# Nanobody substitutions against a Streptomyces DUF1579 protein

The starting design is a nanobody (VHH) of 118 residues, modelled against a DUF1579 domain-containing protein from an unclassified Streptomyces. It reaches the target mainly through CDR3 and CDR2, with some help from its framework. All structures and binding effects described here are computed, not measured.

Target sequence: MNDFDFFLGDWDVANRWLADFLDPDSGWEEFPGTSRATRHFGGAASVDEIEFPTKGSGGMTLRLYDPQLEQWTLNWASRRTGTLFAPVAGRFEAGTGRGVFEGEDTYGGKAVLVRFVWSRTDTGSPRWEQFFSADEGASWVHNWTMDFTRRAAAE

Starting nanobody: QVQLQESGGGLVQPGGSLRLSCAASGSISSGYTAGWYRQVPGKERELVATILSDGLTNFADSARGRFTISRGNAKNTVYLQMNNLKPEDTAVYYCWSRLFGSGREETWGQGTQVTVSS

A model of the two together, with the target as the first chain:
């Protein structure tokens, strides 16, 4: 299994997100991040530790492949809370450099559907995006983007 | 865990002003998005205002031009200044914070009543 091998290593992360995750006109904030991703279980697991220094926080994502369902779960663990959050589940589409992962959450006291999209995974400059739906999938608000630039290996 | 505590609610005449305060326990002051929601009985909570860690603010249409949101110097306090209050602003006001995009990283205060009545 090599679906997340594109992400292996160290990254600078350019973040932007909406002030209100349900209002596309609420204005975007930009902030930096760093990520270190590792491969485990012969590629059936991927882990990264991500830091947002201007936010004073970070977390880890544990990605696990289920061979029976032929899908990944992406499981966020927050350093601030010390808890593992409900996963999103999905897969990469072969030959596209794109994967879609969906789940459920709450935001502002409302139930939302969550979609993560990994894209450009075949370019060396992958992108991650988050979308919320507060109307059971009828419309989606793009509310967070991470653009990854690979850091040069230290000699 | 972070706890949020609101203060500053009360009864005010139409056209008056109130300043709500939200104090956070723990170390979340530098990285969090904070804000205020309000709720009228029988209705869903609605967003009033947000402030990002970089100071960018956003307001609901009903609040824009009348309300201001700011952070205190201690980084663990958020203020909502409400001017030119109307009877329609009567609600329970909740302090809210979000660290990341997950709802489980949201924290809510217990609420403070604001009543605008002559």
């Amino acid at each position: 299994m090599n679906d997340f091998d594109f992400f292996l290593g160290d990254w600078d992360v350019a973040n932007r997100w909406l002030a209100d995750f349900l209002d596309p006109d609420s204005g975007w904030e930009e902030f930096p991040g760093t990520s270190r991703a590792t491969r485990h279980f012969g590629g059936a697991a991927s882990v990264d530790e991500i830091e947002f220094p201007t936010k004073g926080s970070g977390g880890m994502t544990l990605r696990l492949y289920d061979p029976q369902l032929e899908q990944w779960t992406l499981n966020w663990a927050s350093r601030r809370t010390g808890t593992l959050f409900a996963p999103v589940a999905g897969r990469f589409e072969a030959g596209t450099g794109r994967g879609v992962f969906e789940g459920e959450d709450t935001y502002g006291g409302k139930a939302v559907l969550v979609r993560f999209v990994w894209s450009r995974t075949d370019t060396g400059s992958p992108r991650w995006e988050q979308f919320f739906s507060a109307d059971e999938g009828a419309s989606w608000v793009h509310n967070w983007t991470m653009d990854f630039t690979r850091r040069a290996a230290a000699e | 865990q972070v706890q949020l505590q609101e203060s500053g609610g009360g009864l005010v005449q139409p056209g008056g002003s109130l300043r709500l305060s939200c104090a956070a326990s723990g170390s979340i002051s530098s990285g969090y998005t904070a804000g205020w929601y309000r709720q009228v009985p029988g209705k869903e909570r609605e967003l009033v205002a947000t402030i990002l860690s970089d100071g960018l603010t956003n307001f609901a249409d009903s609040a824009r031009g009348r309300f201001t949101i700011s952070r205190g110097n201690a980084k663990n306090t958020v203020y909502l200044q409400m001017n030119n209050l109307k009877p329609e602003d009567t609600a329970v006001y909740y302090c809210w914070s979000r660290l990341f995009g997950s709802g489980r990283e949201e924290t809510w205060g217990q609420g403070t009543q604001v009543t605008v009545s002559s």

Numbering runs sequentially along each chain and does not follow an antibody scheme. In CDR3, F100 sits against a largely aromatic patch on the target's strands, formed by W17, F52, S57, W76 and W144. Next to it, the binder's L99 rests on target R80, while its S102, R104 and E105 gather around target F85. CDR2 lies along the target's A19, S26, G27 and E29. From the framework, Y37 and W108 meet target G108, and L47 meets target D20.

Each step tests a substitution in the binder against the running best, which at first is the starting design.

## 1. L99Y

L99Y, in CDR3, is predicted to destabilize the complex. The leucine packs against R80, in a target loop, whereas the tyrosine variant cannot be placed on the target with confidence. A rigid, bulky ring may fit here less well than a branched aliphatic side chain, though there are no reliable new contacts to confirm this. The starting design remains the running best.

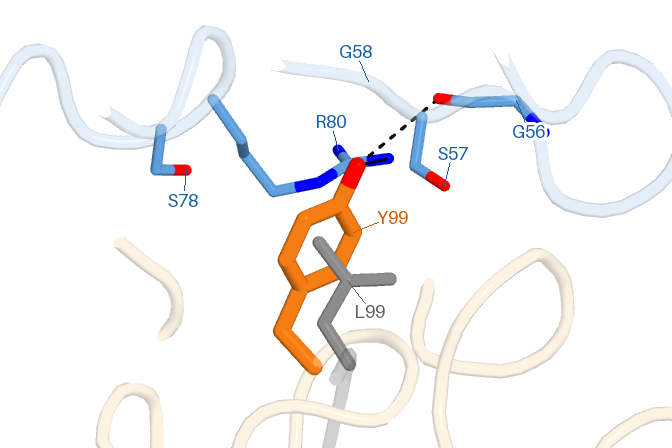
L99Y near target S57, S78 and R80, with the old side chain in gray, the new one in orange and the target's residues in blue. Each close-up shows one of several predicted models, with close polar atoms joined by dashes; some don't hold up in repeat predictions, and the text doesn't count them.

## 2. D54N

The CDR2 substitution D54N is predicted to stabilize the complex. The aspartate lies against target E29, bringing two negative charges close together. Asparagine has nearly the same shape but is neutral, and it only grazes target W28 and E29. Since it forms no substantial new contact, the gain most likely comes from relieving repulsion.

D54N is carried forward as the running best. Some contacts elsewhere differ in its model, and the following comparisons start from these.

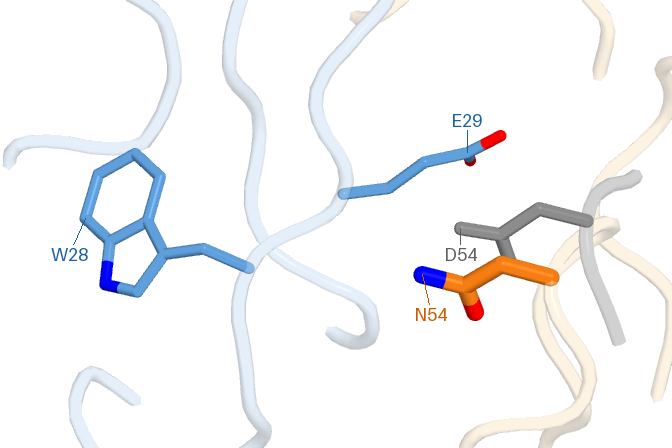
D54N beside target W28 and E29.

## 3. E106Y

With E106Y, in CDR3, the prediction is a strongly destabilized complex. The glutamate packs against target Y107 and hydrogen-bonds to the backbone of target G108. The variant has no dependable binding pose. Tyrosine might seem a natural partner for another aromatic ring, but it probably cannot reproduce the way the carboxylate engages this loop's backbone. The binder keeps E106.

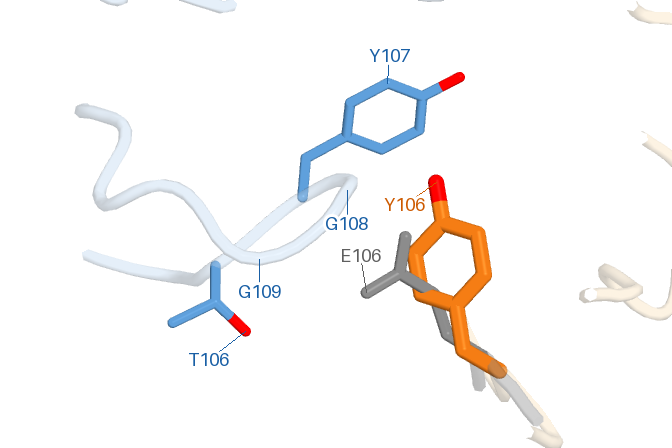
E106Y beside target T106, Y107, G108 and G109, with the variant laid onto the earlier design's pose.

## 4. L99D

Placing an acid in CDR3 with L99D is predicted to destabilize the complex. In the running best, the leucine packs against target K55, S57 and R80. Aspartate keeps the contact with R80 and forms a salt bridge to it, but no longer reaches K55 or S57. Elsewhere, the binder's R98 gains packing on target W17.

The new ion pair apparently does not repay the lost packing and the cost of stripping water from a carboxylate. Together with the tyrosine result, this suggests that the site prefers a medium-sized nonpolar side chain, despite its basic neighbours. L99 stays.

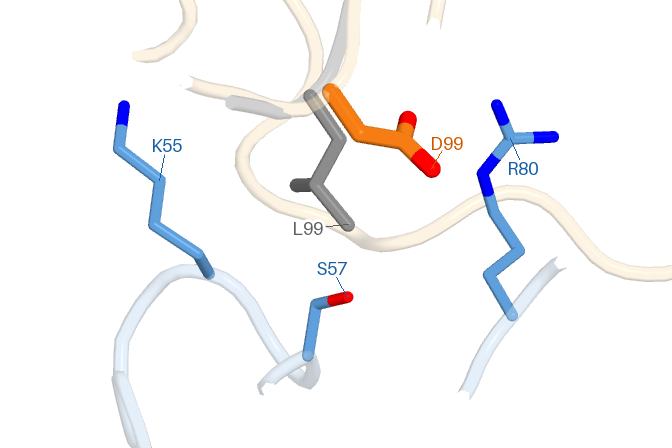
L99D among target K55, S57 and R80.

## 5. G101S

G101S, in CDR3, leaves the predicted stability of the complex about the same. The glycine hydrogen-bonds to target Q130 through its backbone. Serine also bonds to Q130 and adds packing against target F21 and F132, while the binder's Y32 picks up a hydrogen bond to target R80. There is evidently room in the model for a small side chain, but the extra contacts bring no clear benefit. The substitution is not carried forward.

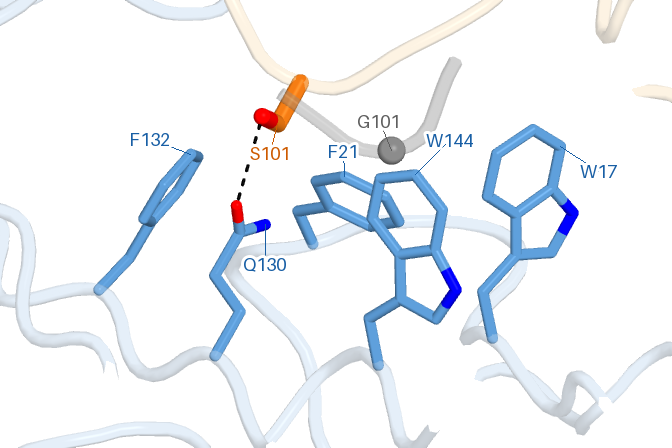
G101S with target W17, F21, Q130, F132 and W144.

## 6. L56Y

Exchanging a CDR2 leucine for tyrosine, L56Y, is predicted to destabilize the complex. In the running best, the leucine makes only glancing contact with target W28. The larger ring does not turn this into a well-defined interaction, and the variant's placement is uncertain. The contacts do not explain the loss, and L56 is retained.

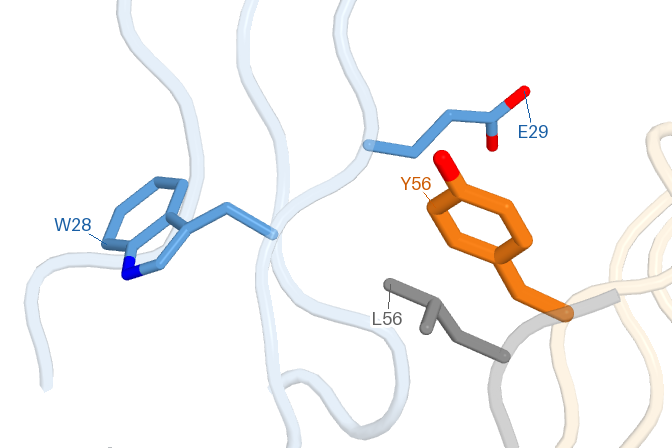
L56Y next to target W28 and E29.

## 7. S102N

For S102N, in CDR3, the complex is predicted to be about as stable as before. The serine lightly brushes target F21, D105, Q130, F132 and W144. Asparagine is just as loosely engaged, skimming target D105, Q130 and F132. Neither polar side chain seems to contribute much in this setting, and the running best still carries D54N alone.

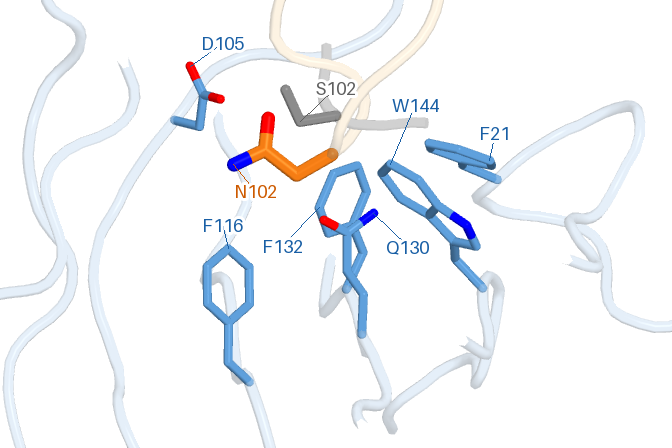
S102N near target F21, D105, Q130, F132 and W144.

## 8. R104I

The complex is predicted to be destabilized by R104I, in CDR3. The arginine packs against target F85 and D105, forms a salt bridge with that aspartate and hydrogen-bonds to the backbone of target A86. Isoleucine retains only the packing on target D105. The binder's E105 gains a hydrogen bond to target W76, which appears not to compensate.

Arginine probably suits this spot because it can lie along an aromatic ring and still reach polar partners with its charged tip. A shorter, purely nonpolar side chain cannot do both, and R104 is kept.

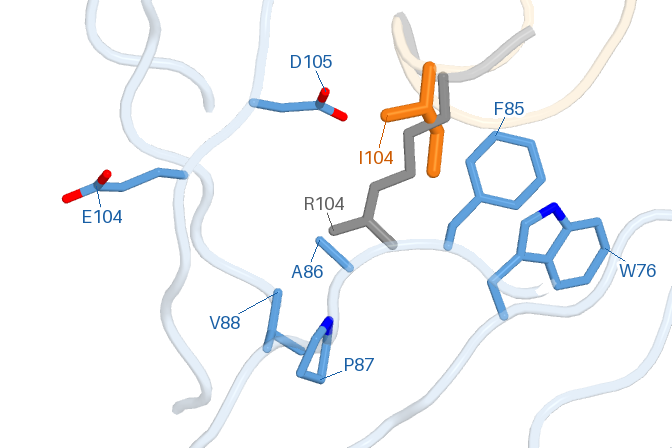
R104I with target W76, F85, A86 and D105.

## 9. G101L

G101L, in CDR3, is predicted to destabilize the complex severely. The glycine's backbone bond to target Q130 gives way to a model with no trustworthy binding arrangement. Nearby aromatic residues might look inviting for leucine, but the space is probably too tight. That serine is tolerated here points to a limit on size more than to a strict need for glycine. The running best is unchanged.

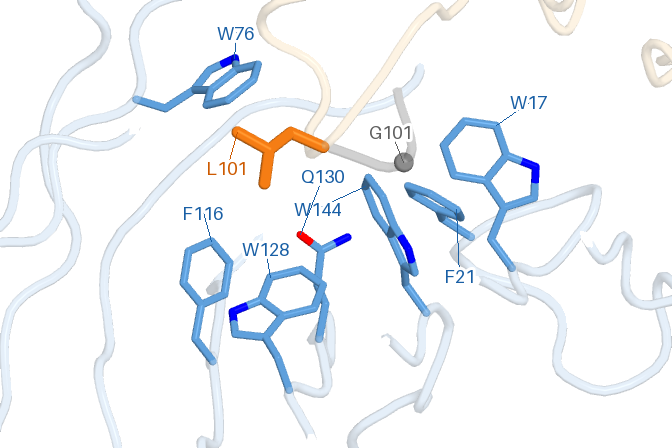
G101L among target W17, F21, W76, F116, W128, Q130 and W144.

## 10. N58G

A large predicted destabilization follows N58G, in CDR2. The asparagine packs against S26, in a target loop, and without this side chain the binder's position becomes uncertain. That modest contact hardly accounts for so large an effect. Glycine may also loosen the backbone that presents CDR2 to the target, although this is conjecture. N58 stays in place.

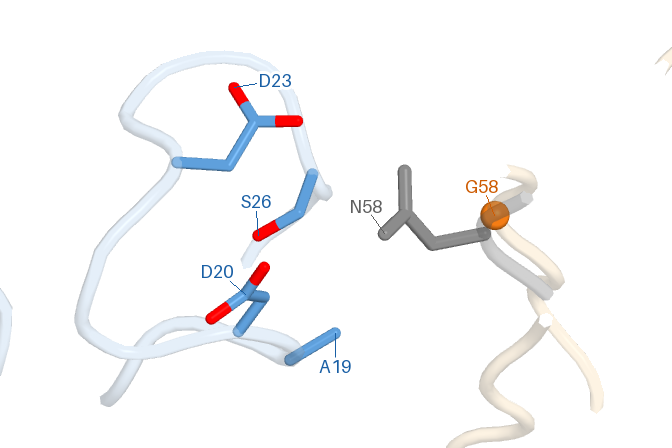
N58G near target A19, D20, D23 and S26.

## 11. F100Y

Adding a hydroxyl to the CDR3 phenylalanine, F100Y, is predicted to destabilize the complex. In the running best, the ring nestles against target F52, S57, W76 and W144. Tyrosine packs against target K55 and S57 instead, giving up the aromatic partners. The likely reason is that this hydrophobic patch offers neither room nor a good partner for the hydroxyl. The binder keeps F100.

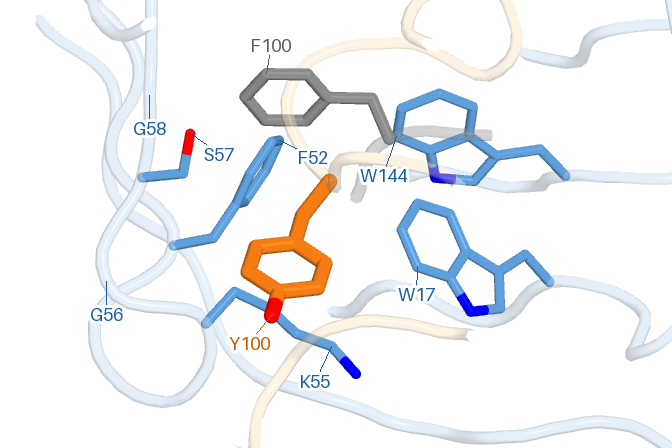
F100Y with target W17, F52, K55, S57 and W144.

## 12. G31L

In CDR1, G31L is predicted to destabilize the complex greatly. The glycine's backbone hydrogen-bonds to K55, in a helical segment of the target. No convincing pose emerges with leucine. Glycine allows close approach and unusual backbone angles, and losing either could disrupt this contact. The substitution is dropped.

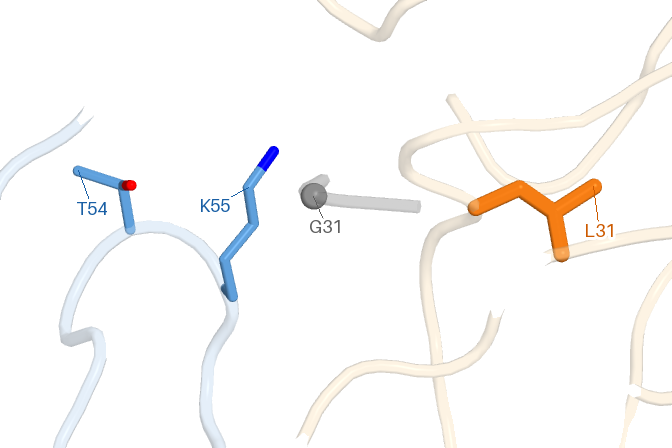
G31L beside target T54 and K55, with the variant laid onto the earlier design's pose.

## 13. E105D

Shortening a CDR3 acid with E105D is predicted to stabilize the complex. The glutamate hydrogen-bonds to target S78, forms a salt bridge with target R80 and packs against target F85. Aspartate gives up the S78 bond but keeps the salt bridge and the packing, and its backbone now hydrogen-bonds to R80 too. The binder's Y32 also gains a bond to that arginine.

The shorter side chain plausibly draws the loop closer to R80 while preserving the charge pair. The Y32 bond is unlikely to be the whole explanation, since it also appears with G101S to no clear effect. The running best becomes D54N+E105D.

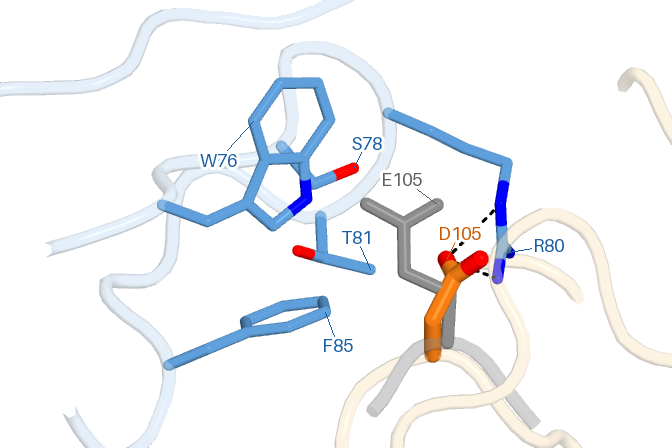
E105D with target W76, S78, R80, T81 and F85.

## 14. R104S

R104S, in CDR3, is predicted to destabilize the complex sharply. In the current running best, the arginine packs against target F85 and hydrogen-bonds to the backbone of target L84. Serine still touches F85 but loses the hydrogen bond. Other contacts shift as well: the binder's L99 gains packing on target S57 and R80, and its T107 bonds to R80, while its F100 loses contact with target W17.

Both isoleucine and serine forfeit a bond to the target backbone around F85, which suggests that arginine's reach and hydrogen-bond donors help to seat CDR3. R104 is again retained.

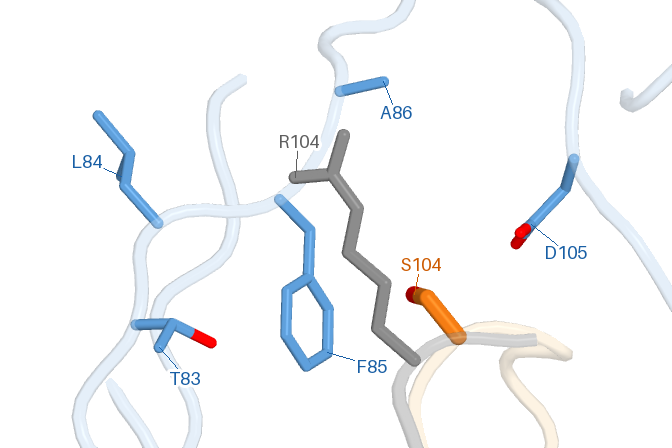
R104S beside target T83, L84, F85, A86 and D105.

## 15. S102G

Removing a CDR3 side chain with S102G is predicted to stabilize the complex. In the D54N+E105D background, the serine packs against target F85 and hydrogen-bonds to target D105. Glycine gives up both and only skims target D105, T106 and Y107. Elsewhere, the binder's R98 gains a hydrogen bond to target Y107, and its F100 gains packing on target S57.

The benefit therefore seems indirect: a more flexible backbone may let nearby residues settle better. This fits the neutral result with asparagine, which also suggests that the serine side chain is dispensable. S102G is carried forward.

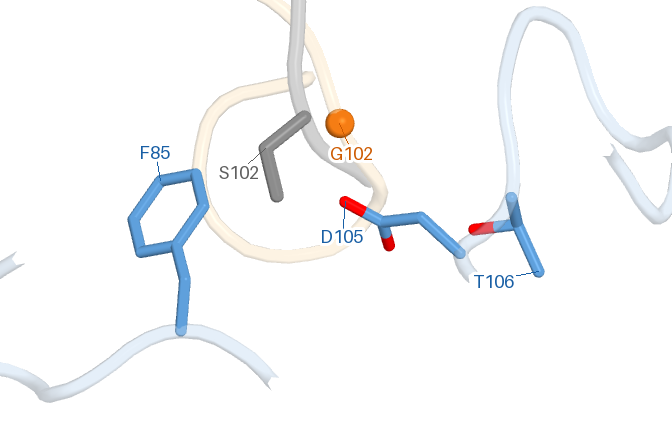
S102G near target F85, D105 and T106.

## The final design

The best design overall is D54N+S102G+E105D. It is predicted to form a far more stable complex than the starting nanobody, and its interface is modelled with confidence.

Final nanobody: QVQLQESGGGLVQPGGSLRLSCAASGSISSGYTAGWYRQVPGKERELVATILSNGLTNFADSARGRFTISRGNAKNTVYLQMNNLKPEDTAVYYCWSRLFGGGRDETWGQGTQVTVSS

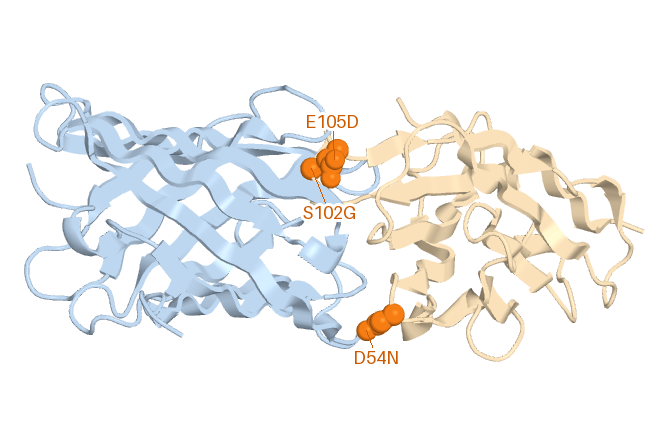
The whole final complex, with the target in pale blue, the binder in pale orange and the side chains that differ from the start as orange spheres.

## What this target wants from a binder

The predictions favor an interface centred on CDR3. Binder position 100 does best with phenylalanine, without an added hydroxyl, against target W17, F52, W76 and W144. Beside it, position 99 prefers leucine to a larger ring or an acid. Arginine at 104 spans target F85 and the adjoining backbone, a short acid at 105 pairs with target R80, and glutamate at 106 holds the target's Y107 and G108.

Small residues are favored where the binder seems to need close approach or flexibility: glycine at 31 and 102, and glycine or serine at 101. In CDR2, the models prefer a neutral residue at 54 facing target E29, with L56 and N58 left in place.

The predictions argue against putting negative charge next to target E29, adding bulk at binder positions 31, 56, 99, 101 or 106, and trimming the binder's N58 or R104. An added salt bridge or extra packing does not by itself improve predicted binding. The changes that do are all small: neutralizing a charge, shortening an acid and removing a side chain from the CDR3 loop.